The target was a DUF370 domain-containing protein from Syntrophomonadaceae.

Target sequence: MYMHLGDDYTVFLNEVIAIVNIDGLIDRSVKDIIDLAQAEKKLCRIGEKGKEKSLIITEQYVYLSPISSLTLFKRGHSFLGGGLLV

Starting binder sequence: NKKAALKFAFLLFLIFLKILANGDEEEEEEEEEEEEELEELLNKVGQIFINPKKFAKYLEKIIEKYKDHESFKSPKGQKFIKKLEEALKELQ

Structure prediction before any mutation:
């Protein structure tokens, strides 16, 4: 079971840990997630820089995706068992 | 409840990353204001999908990797690590 994140990037749905909406005002705390992933060489920026709408934490990588978190939720909600929207 | 515990754990995770990034920085004398700002951001961002078991495991790995980092050697930093570990236990 796959979730498409944009461009040629897909992830297994069971590897998804969190999906965070970043479309709008990005606070310093979200930047810290991105900076740590970049420092660990685990950041994958999808699409055009500055147009990212969601941040996806997986077991292997942190993705920045141009697809909104709501859209990603709708695509994968039946396969994201054990997850909670908060 | 489980949603509240998860939201709290994610908030503490964000604070952990801030401390890690600013390990040699100035004193953050208004820690209470920063927590309020983070809570307001989480509310403004809206829904965050989090898998509790996977997040707990992910968070555990991050803590183990960085708990001995210079940023956390102070008594205040060590106290925060314990608070974070307690929140992690609530997620199981």
């Amino acid at each position: 079971m796959y979730m498409h994140l944009g461009d040629d990037y897909t992830v297994f749905l069971n590897e998804v840990i969190a999906i965070v909406n970043i479309d709008g005002l990005i606070d310093r705390s979200v930047k810290d997630i991105i900076d740590l992933a970049q420092a660990e060489k685990k950041l994958c920026r999808i699409g055009e820089k500055g147009k990212e709408k969601s941040l996806i934490i997986t077991e292997q990588y942190v993705y920045l995706s141009p697809i909104s978190s709501l859209t990603l939720f709708k695509r994968g909600h039946s396969f994201l068992g054990g997850g909670l929207l908060v | 409840n489980k949603k509240a515990a998860l939201k709290f754990a994610f908030l503490l995770f964000l604070i952990f990353l801030k401390i890690l990034a600013n390990g040699d920085e100035e004193e953050e004398e208004e820690e209470e204001e920063e927590e309020e700002e983070l809570e307001e951001l989480l509310n403004k961002v809206g829904q965050i999908f989090i898998n509790p078991k996977k997040f707990a495991k992910y968070l555990e790995k991050i803590i183990e990797k960085y708990k001995d980092h210079e940023s956390f050697k102070s008594p205040k930093g060590q106290k925060f690590i314990k608070k974070l570990e307690e929140a992690l236990k609530e997620l199981q």

All structures and changes in binding described here came from computation, not from experiment.

## Round 1: L41Y

The starting design served as the first template, the running best against which mutations were judged. L41Y changed a leucine in the binder's second helix that only grazed target D27 and S29. Predicted binding was essentially unchanged, and the template stayed. The tyrosine reached target I26, D27 and V30 and hydrogen-bonded to the D27 backbone, but the added contact brought no evident advantage.

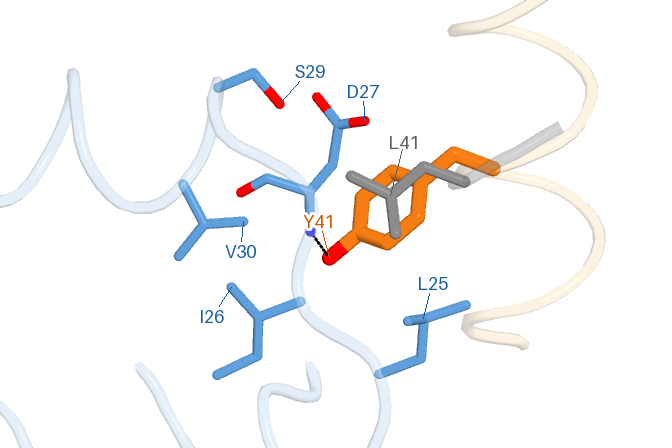
L41Y is shown near target I26, D27 and V30, with the old side chain gray, the new one orange and target residues blue. In every panel, a dashed line is a polar contact in that particular model; the discussion ignores those that don't recur across predictions.

## Round 2: K54I

K54I replaced a lysine in the binder's third helix that lay against target N14 and I17, hydrogen-bonded to the N14 backbone and formed a salt bridge with E59. The mutation was predicted to diminish binding sharply. Isoleucine touched target N14 through I17 but made neither polar interaction. This site probably needed lysine's charged tip as well as its hydrocarbon stem.

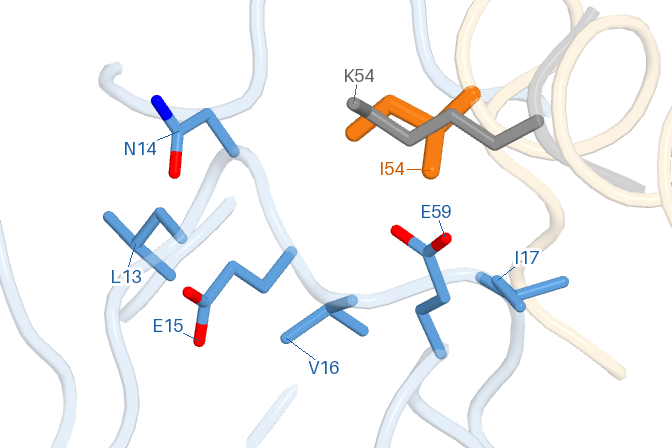
K54I is shown with target N14, E15, V16, I17 and E59.

## Round 3: G46I and I50F

G46I altered a binder loop glycine that brushed target V86. I50F altered a residue of the binder's strand that rested on V86 and shared a backbone hydrogen bond with target L84. Together they gave a large predicted loss. I46 gained nothing, while F50 kept its contacts and added target A18; binder K54 lost target I17. The ring may have crowded the paired strands, or the loop may have needed glycine's flexibility.

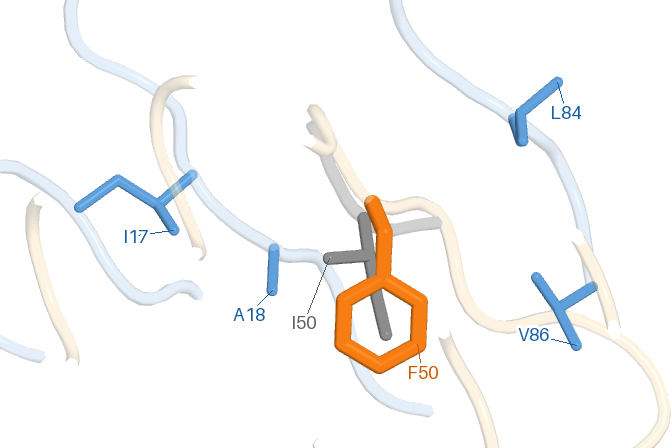
I50F is shown among target I17, A18, L84 and V86.

## Round 4: V45I and F49E

V45I enlarged a second-helix valine at the fringe of target V20 and N21. F49E replaced a strand phenylalanine that bonded to the backbone of target I19 and nestled among I19, F73, L80, G83 and L85. The pair ranked far worse in silico, and the complex could not be modelled reliably. Putting a charge in that hydrophobic pocket was the likelier cause, though V45I was not tested alone.

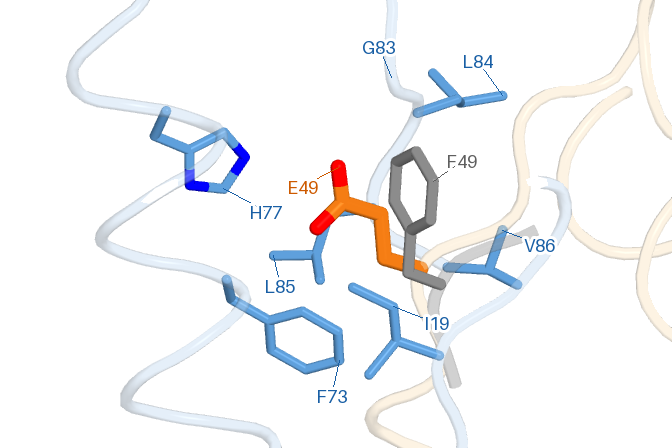
F49E is shown with target I19, F73, G83 and L85.

## Round 5: L17H

L17H changed a leucine in the binder's first helix that leaned on target D32 and I33. It was expected neither to help nor to hurt, so the template was retained. Histidine met target I33 and L36, and binder L20 and A21 picked up contacts with the same target helix as L14 and Y66 lost theirs. The patch seemed able to trade one packing arrangement for another.

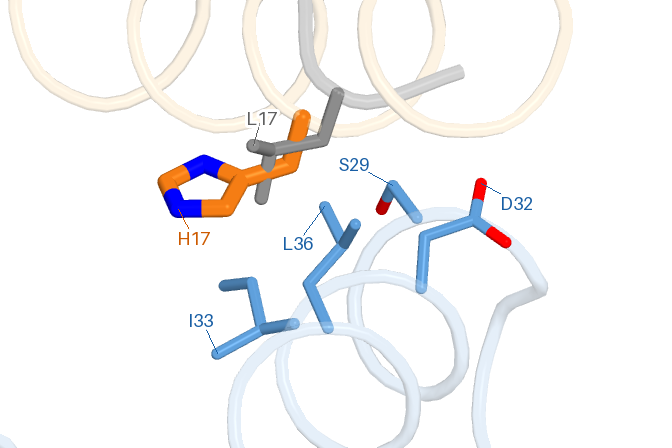
L17H is shown beside target D32, I33 and L36.

## Round 6: N51K and Y58I

N51K replaced the asparagine just after the binder's strand, whose backbone bonded to that of target I17. Y58I replaced a third-helix tyrosine lying over target I17 and I57. The variant underperformed severely in silico, with no dependable bound arrangement. Lysine might have disturbed the turn out of the strand, or isoleucine might have covered too little hydrophobic surface; the two effects could not be separated.

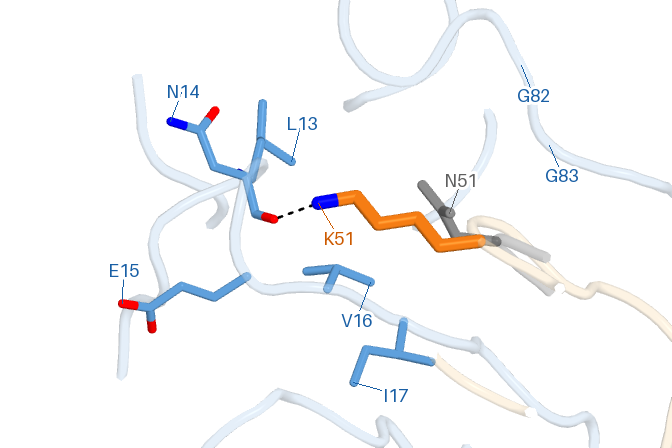
N51K is shown near target N14, V16, I17 and G83.

## Round 7: L14H and F49Y

L14H changed a first-helix leucine touching target S29 and I33, and F49Y added a hydroxyl to the binder ring seated by target I19 and F73. The combination was expected to hurt binding badly. H14 touched target R28 and hydrogen-bonded to the S29 backbone, but it left I33, as did binder F13 and L17. Y49 bonded to the backbones of target G81 and G83 and lost L85. The new hydrogen bonds apparently could not repay the lost hydrophobic packing.

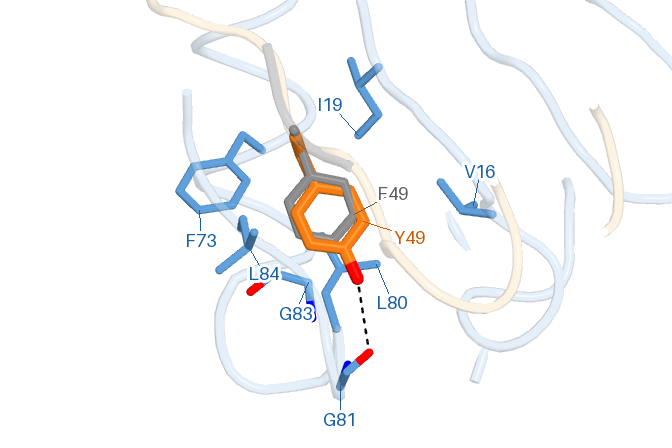
F49Y is shown with target I19, F73, L80, G81 and G83.

## Round 8: L6N and I50T

L6N replaced a first-helix leucine covering target L84 and V86, while I50T replaced the strand isoleucine that also met V86. A steep loss in binding was predicted. N6 still touched L84, and T50 kept its backbone bond and reached target A18, but neither retained V86. Smaller, more polar side chains probably shielded the target's terminal strand poorly.

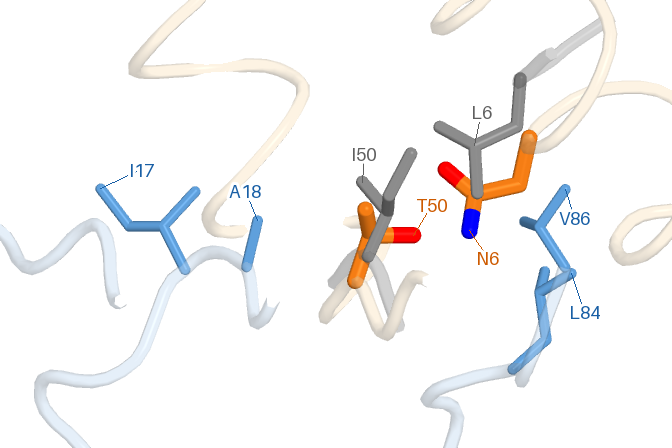
I50T and L6N are shown with target A18, L84 and V86.

## Round 9: P52I

P52I changed the proline at the start of the binder's third helix, which contacted target L84. This single mutation was predicted to diminish binding greatly. Isoleucine still met L84, so local contacts did not explain the result. Farther away, binder F13, L14 and L17 lost contacts with target I33, S29 and D32, respectively. Proline's rigidity may have helped hold the binder in register.

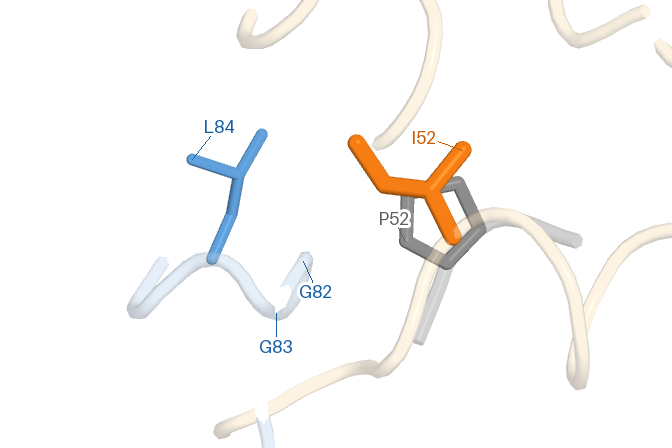
P52I is shown beside target G82, G83 and L84.

## Round 10: L42Y

L42Y replaced a leucine in the binder's second helix that had no persistent contact with the target. The variant outperformed the template in silico and took its place. The tyrosine made no lasting contact either, leaving the gain unexplained by the interface. An effect on the binder's own packing was one possibility.

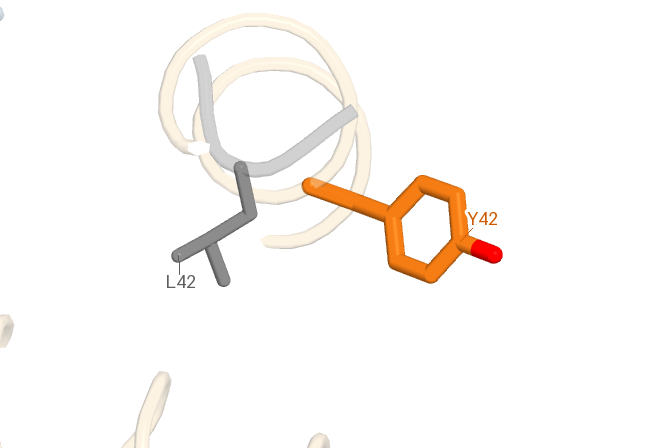
L42Y is shown with no target residue close enough to be drawn.

## Round 11: L17A and Y58G

On the template carrying Y42, L17A shortened the leucine against target D32 and I33, and Y58G removed the ring over target I17 and I57. The result was a predicted loss. A17 only skimmed the target helix and G58 fell out of contact, although binder L20 and A21 gained contacts with target L36. Reduced hydrophobic coverage was a plausible cause, and glycine may also have loosened the third helix.

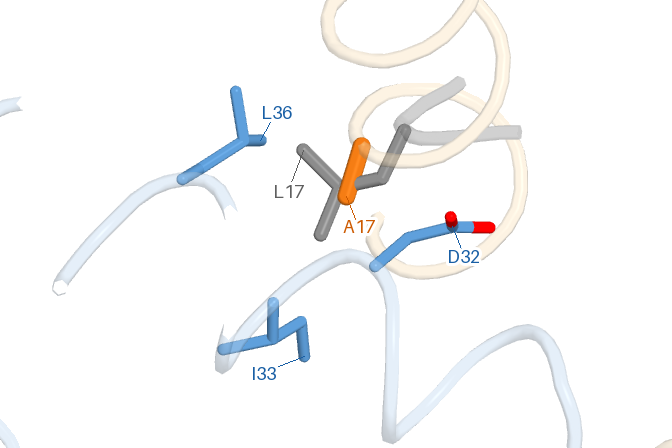
L17A is shown facing target D32, I33 and L36.

## Round 12: K44M and F49V

K44M replaced a second-helix lysine that formed a salt bridge with target D27. F49V shrank the strand residue then touching target V16, I19, F73 and G83. In silico, the pair ranked far below the template. Methionine met target V30 instead of D27. Valine preserved the backbone bond to I19 and touched F73, G83 and L85, but no longer packed against V16 or I19. Both the missing charge and an underfilled pocket could have contributed.

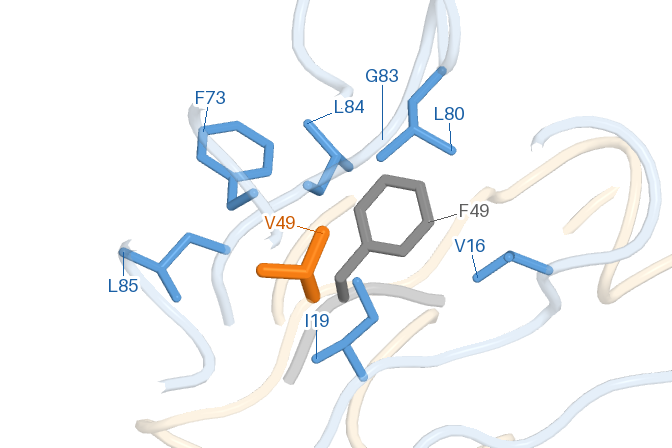
F49V is shown among target V16, I19, F73, G83 and L85.

## Round 13: L14T and I50T

L14T and I50T put threonine in place of the binder leucine on target S29 and I33 and the isoleucine on target V86. They were expected to hurt binding substantially. T14 kept only S29. T50 touched target A18 and hydrogen-bonded to the I17 backbone, but again lost V86. As in rounds 7 and 8, polar replacements seemed to give up valuable hydrophobic contact, though neither was isolated.

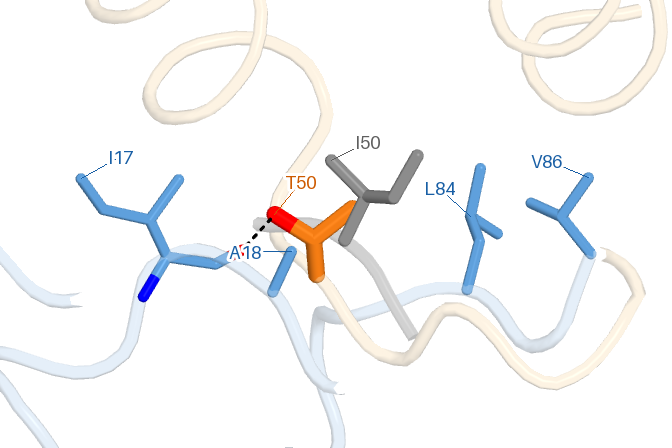
I50T is shown with target I17, A18, L84 and V86.

## Round 14: A21M and I48V

A21M lengthened a first-helix alanine that just reached target D32. I48V trimmed a strand residue whose backbone bonded to that of target V86. The pair was predicted to boost binding, and both mutations entered the template. Methionine extended to target D35 and L36, while valine kept the backbone bond and touched target V20. Binder Y42 and V45 gained target V86 and V30, respectively, although the K44 salt bridge lapsed. Broader nonpolar packing probably helped, but neither mutation could be credited alone.

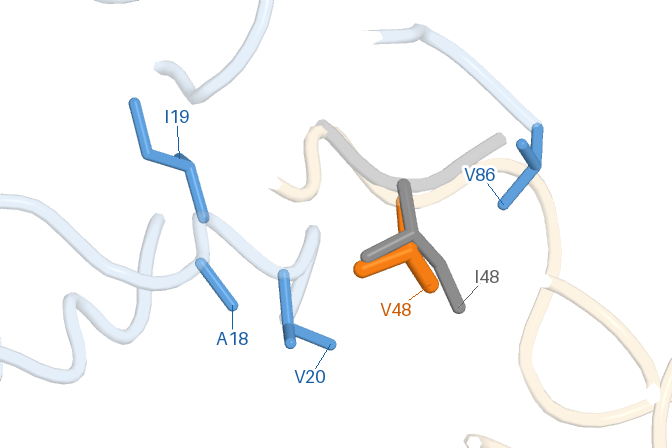
I48V is shown with target A18, I19, V20 and V86.

## Round 15: K7R and F49T

K7R changed a first-helix lysine at the edge of target V86, and F49T replaced the ring contacting target I19, F73, L80 and G83. The variant underperformed in silico. Arginine remained peripheral. Threonine held the backbone bond and still met F73 and G83, but lost side-chain contact with I19 and L80, and binder K3 lost target L84 and V86. Incomplete filling of the pocket was again a likely factor.

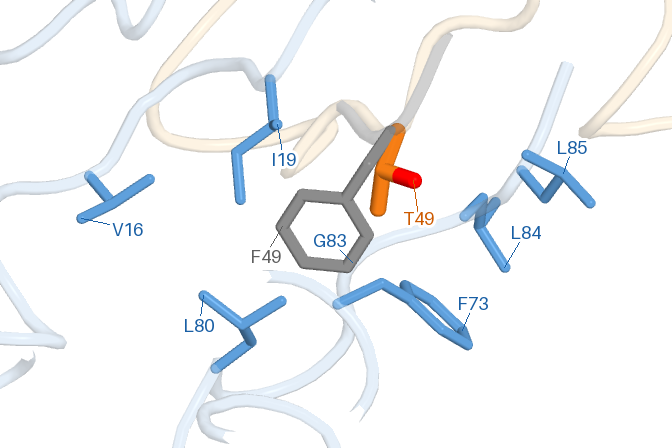
F49T is shown among target I19, F73, L80 and G83.

## Round 16: N22H and K44R

N22H changed a first-helix asparagine in glancing contact with target R28 and D32. K44R changed the lysine that now lay against target D27 without a salt bridge. A predicted gain followed, and both were carried forward. Histidine hydrogen-bonded to D32, arginine restored the salt bridge to D27, and binder V45 also met D27. Better pairing with these acidic residues offered a reasonable explanation, though each mutation's share was unknown.

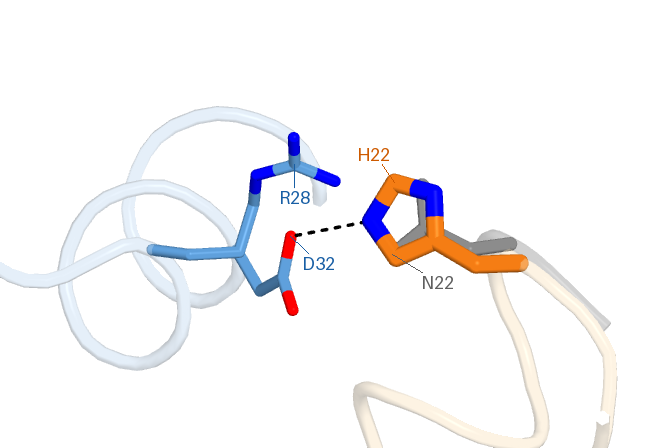
N22H is shown with target R28 and D32.

## Round 17: I62L and P75K

I62L and P75K altered residues in the binder's third and fourth helices, neither in regular contact with the target. Predicted binding hardly moved, and the template was kept. L62 brushed target L36, K75 stayed clear, and binder K7 lost target V86. Both mutations were probably too peripheral to matter much.

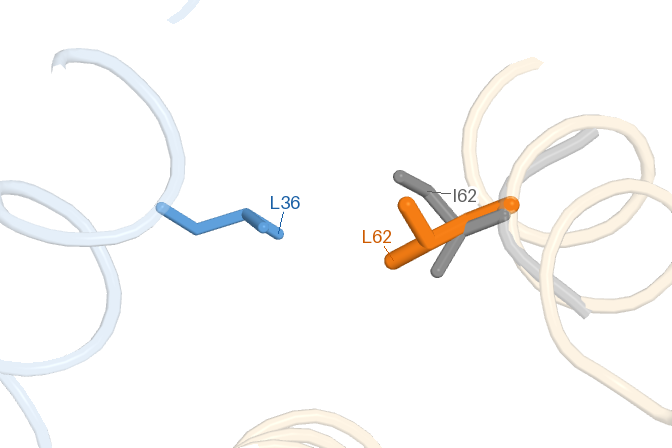
I62L is shown near target L36.

## What the predictions favored

The best design overall came from round 16 and carried A21M, N22H, L42Y, K44R and I48V. It ranked far better than the starting design in silico, and its interface was modelled with confidence.

Final binder sequence: NKKAALKFAFLLFLIFLKILMHGDEEEEEEEEEEEEELEELYNRVGQVFINPKKFAKYLEKIIEKYKDHESFKSPKGQKFIKKLEEALKELQ

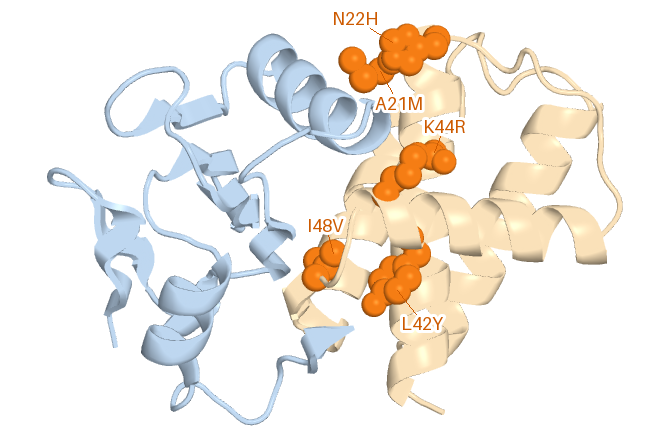
The final complex is shown with the target pale blue, the binder pale orange and side chains that differ from the start as orange spheres.

The predictions favored a binder segment, V48 to N51, that bonded backbone to backbone with target I17 and I19 on one side and L84 and V86 on the other. Phenylalanine suited binder position 49, by target I19 and F73, and isoleucine suited position 50, on target V86. Every variant replacing either fared worse, though always alongside a second mutation. Binder L6 and Y42 added cover over V86, and proline was preferred at position 52.

Around this core, the models favored nonpolar binder side chains at 13, 14 and 21 against target I33 and L36, leucine or histidine at 17, and tyrosine at 58 over target I17 and I57. Polar partners bordered these patches: binder K54 for target N14 and E59, R44 for D27, H22 for D32, and K65 and Y66 for E40.

The predictions argued against removing the charge at 54 or the proline at 52 and, less directly, against shrinking the hydrophobic anchors or making them polar, even in exchange for new hydrogen bonds.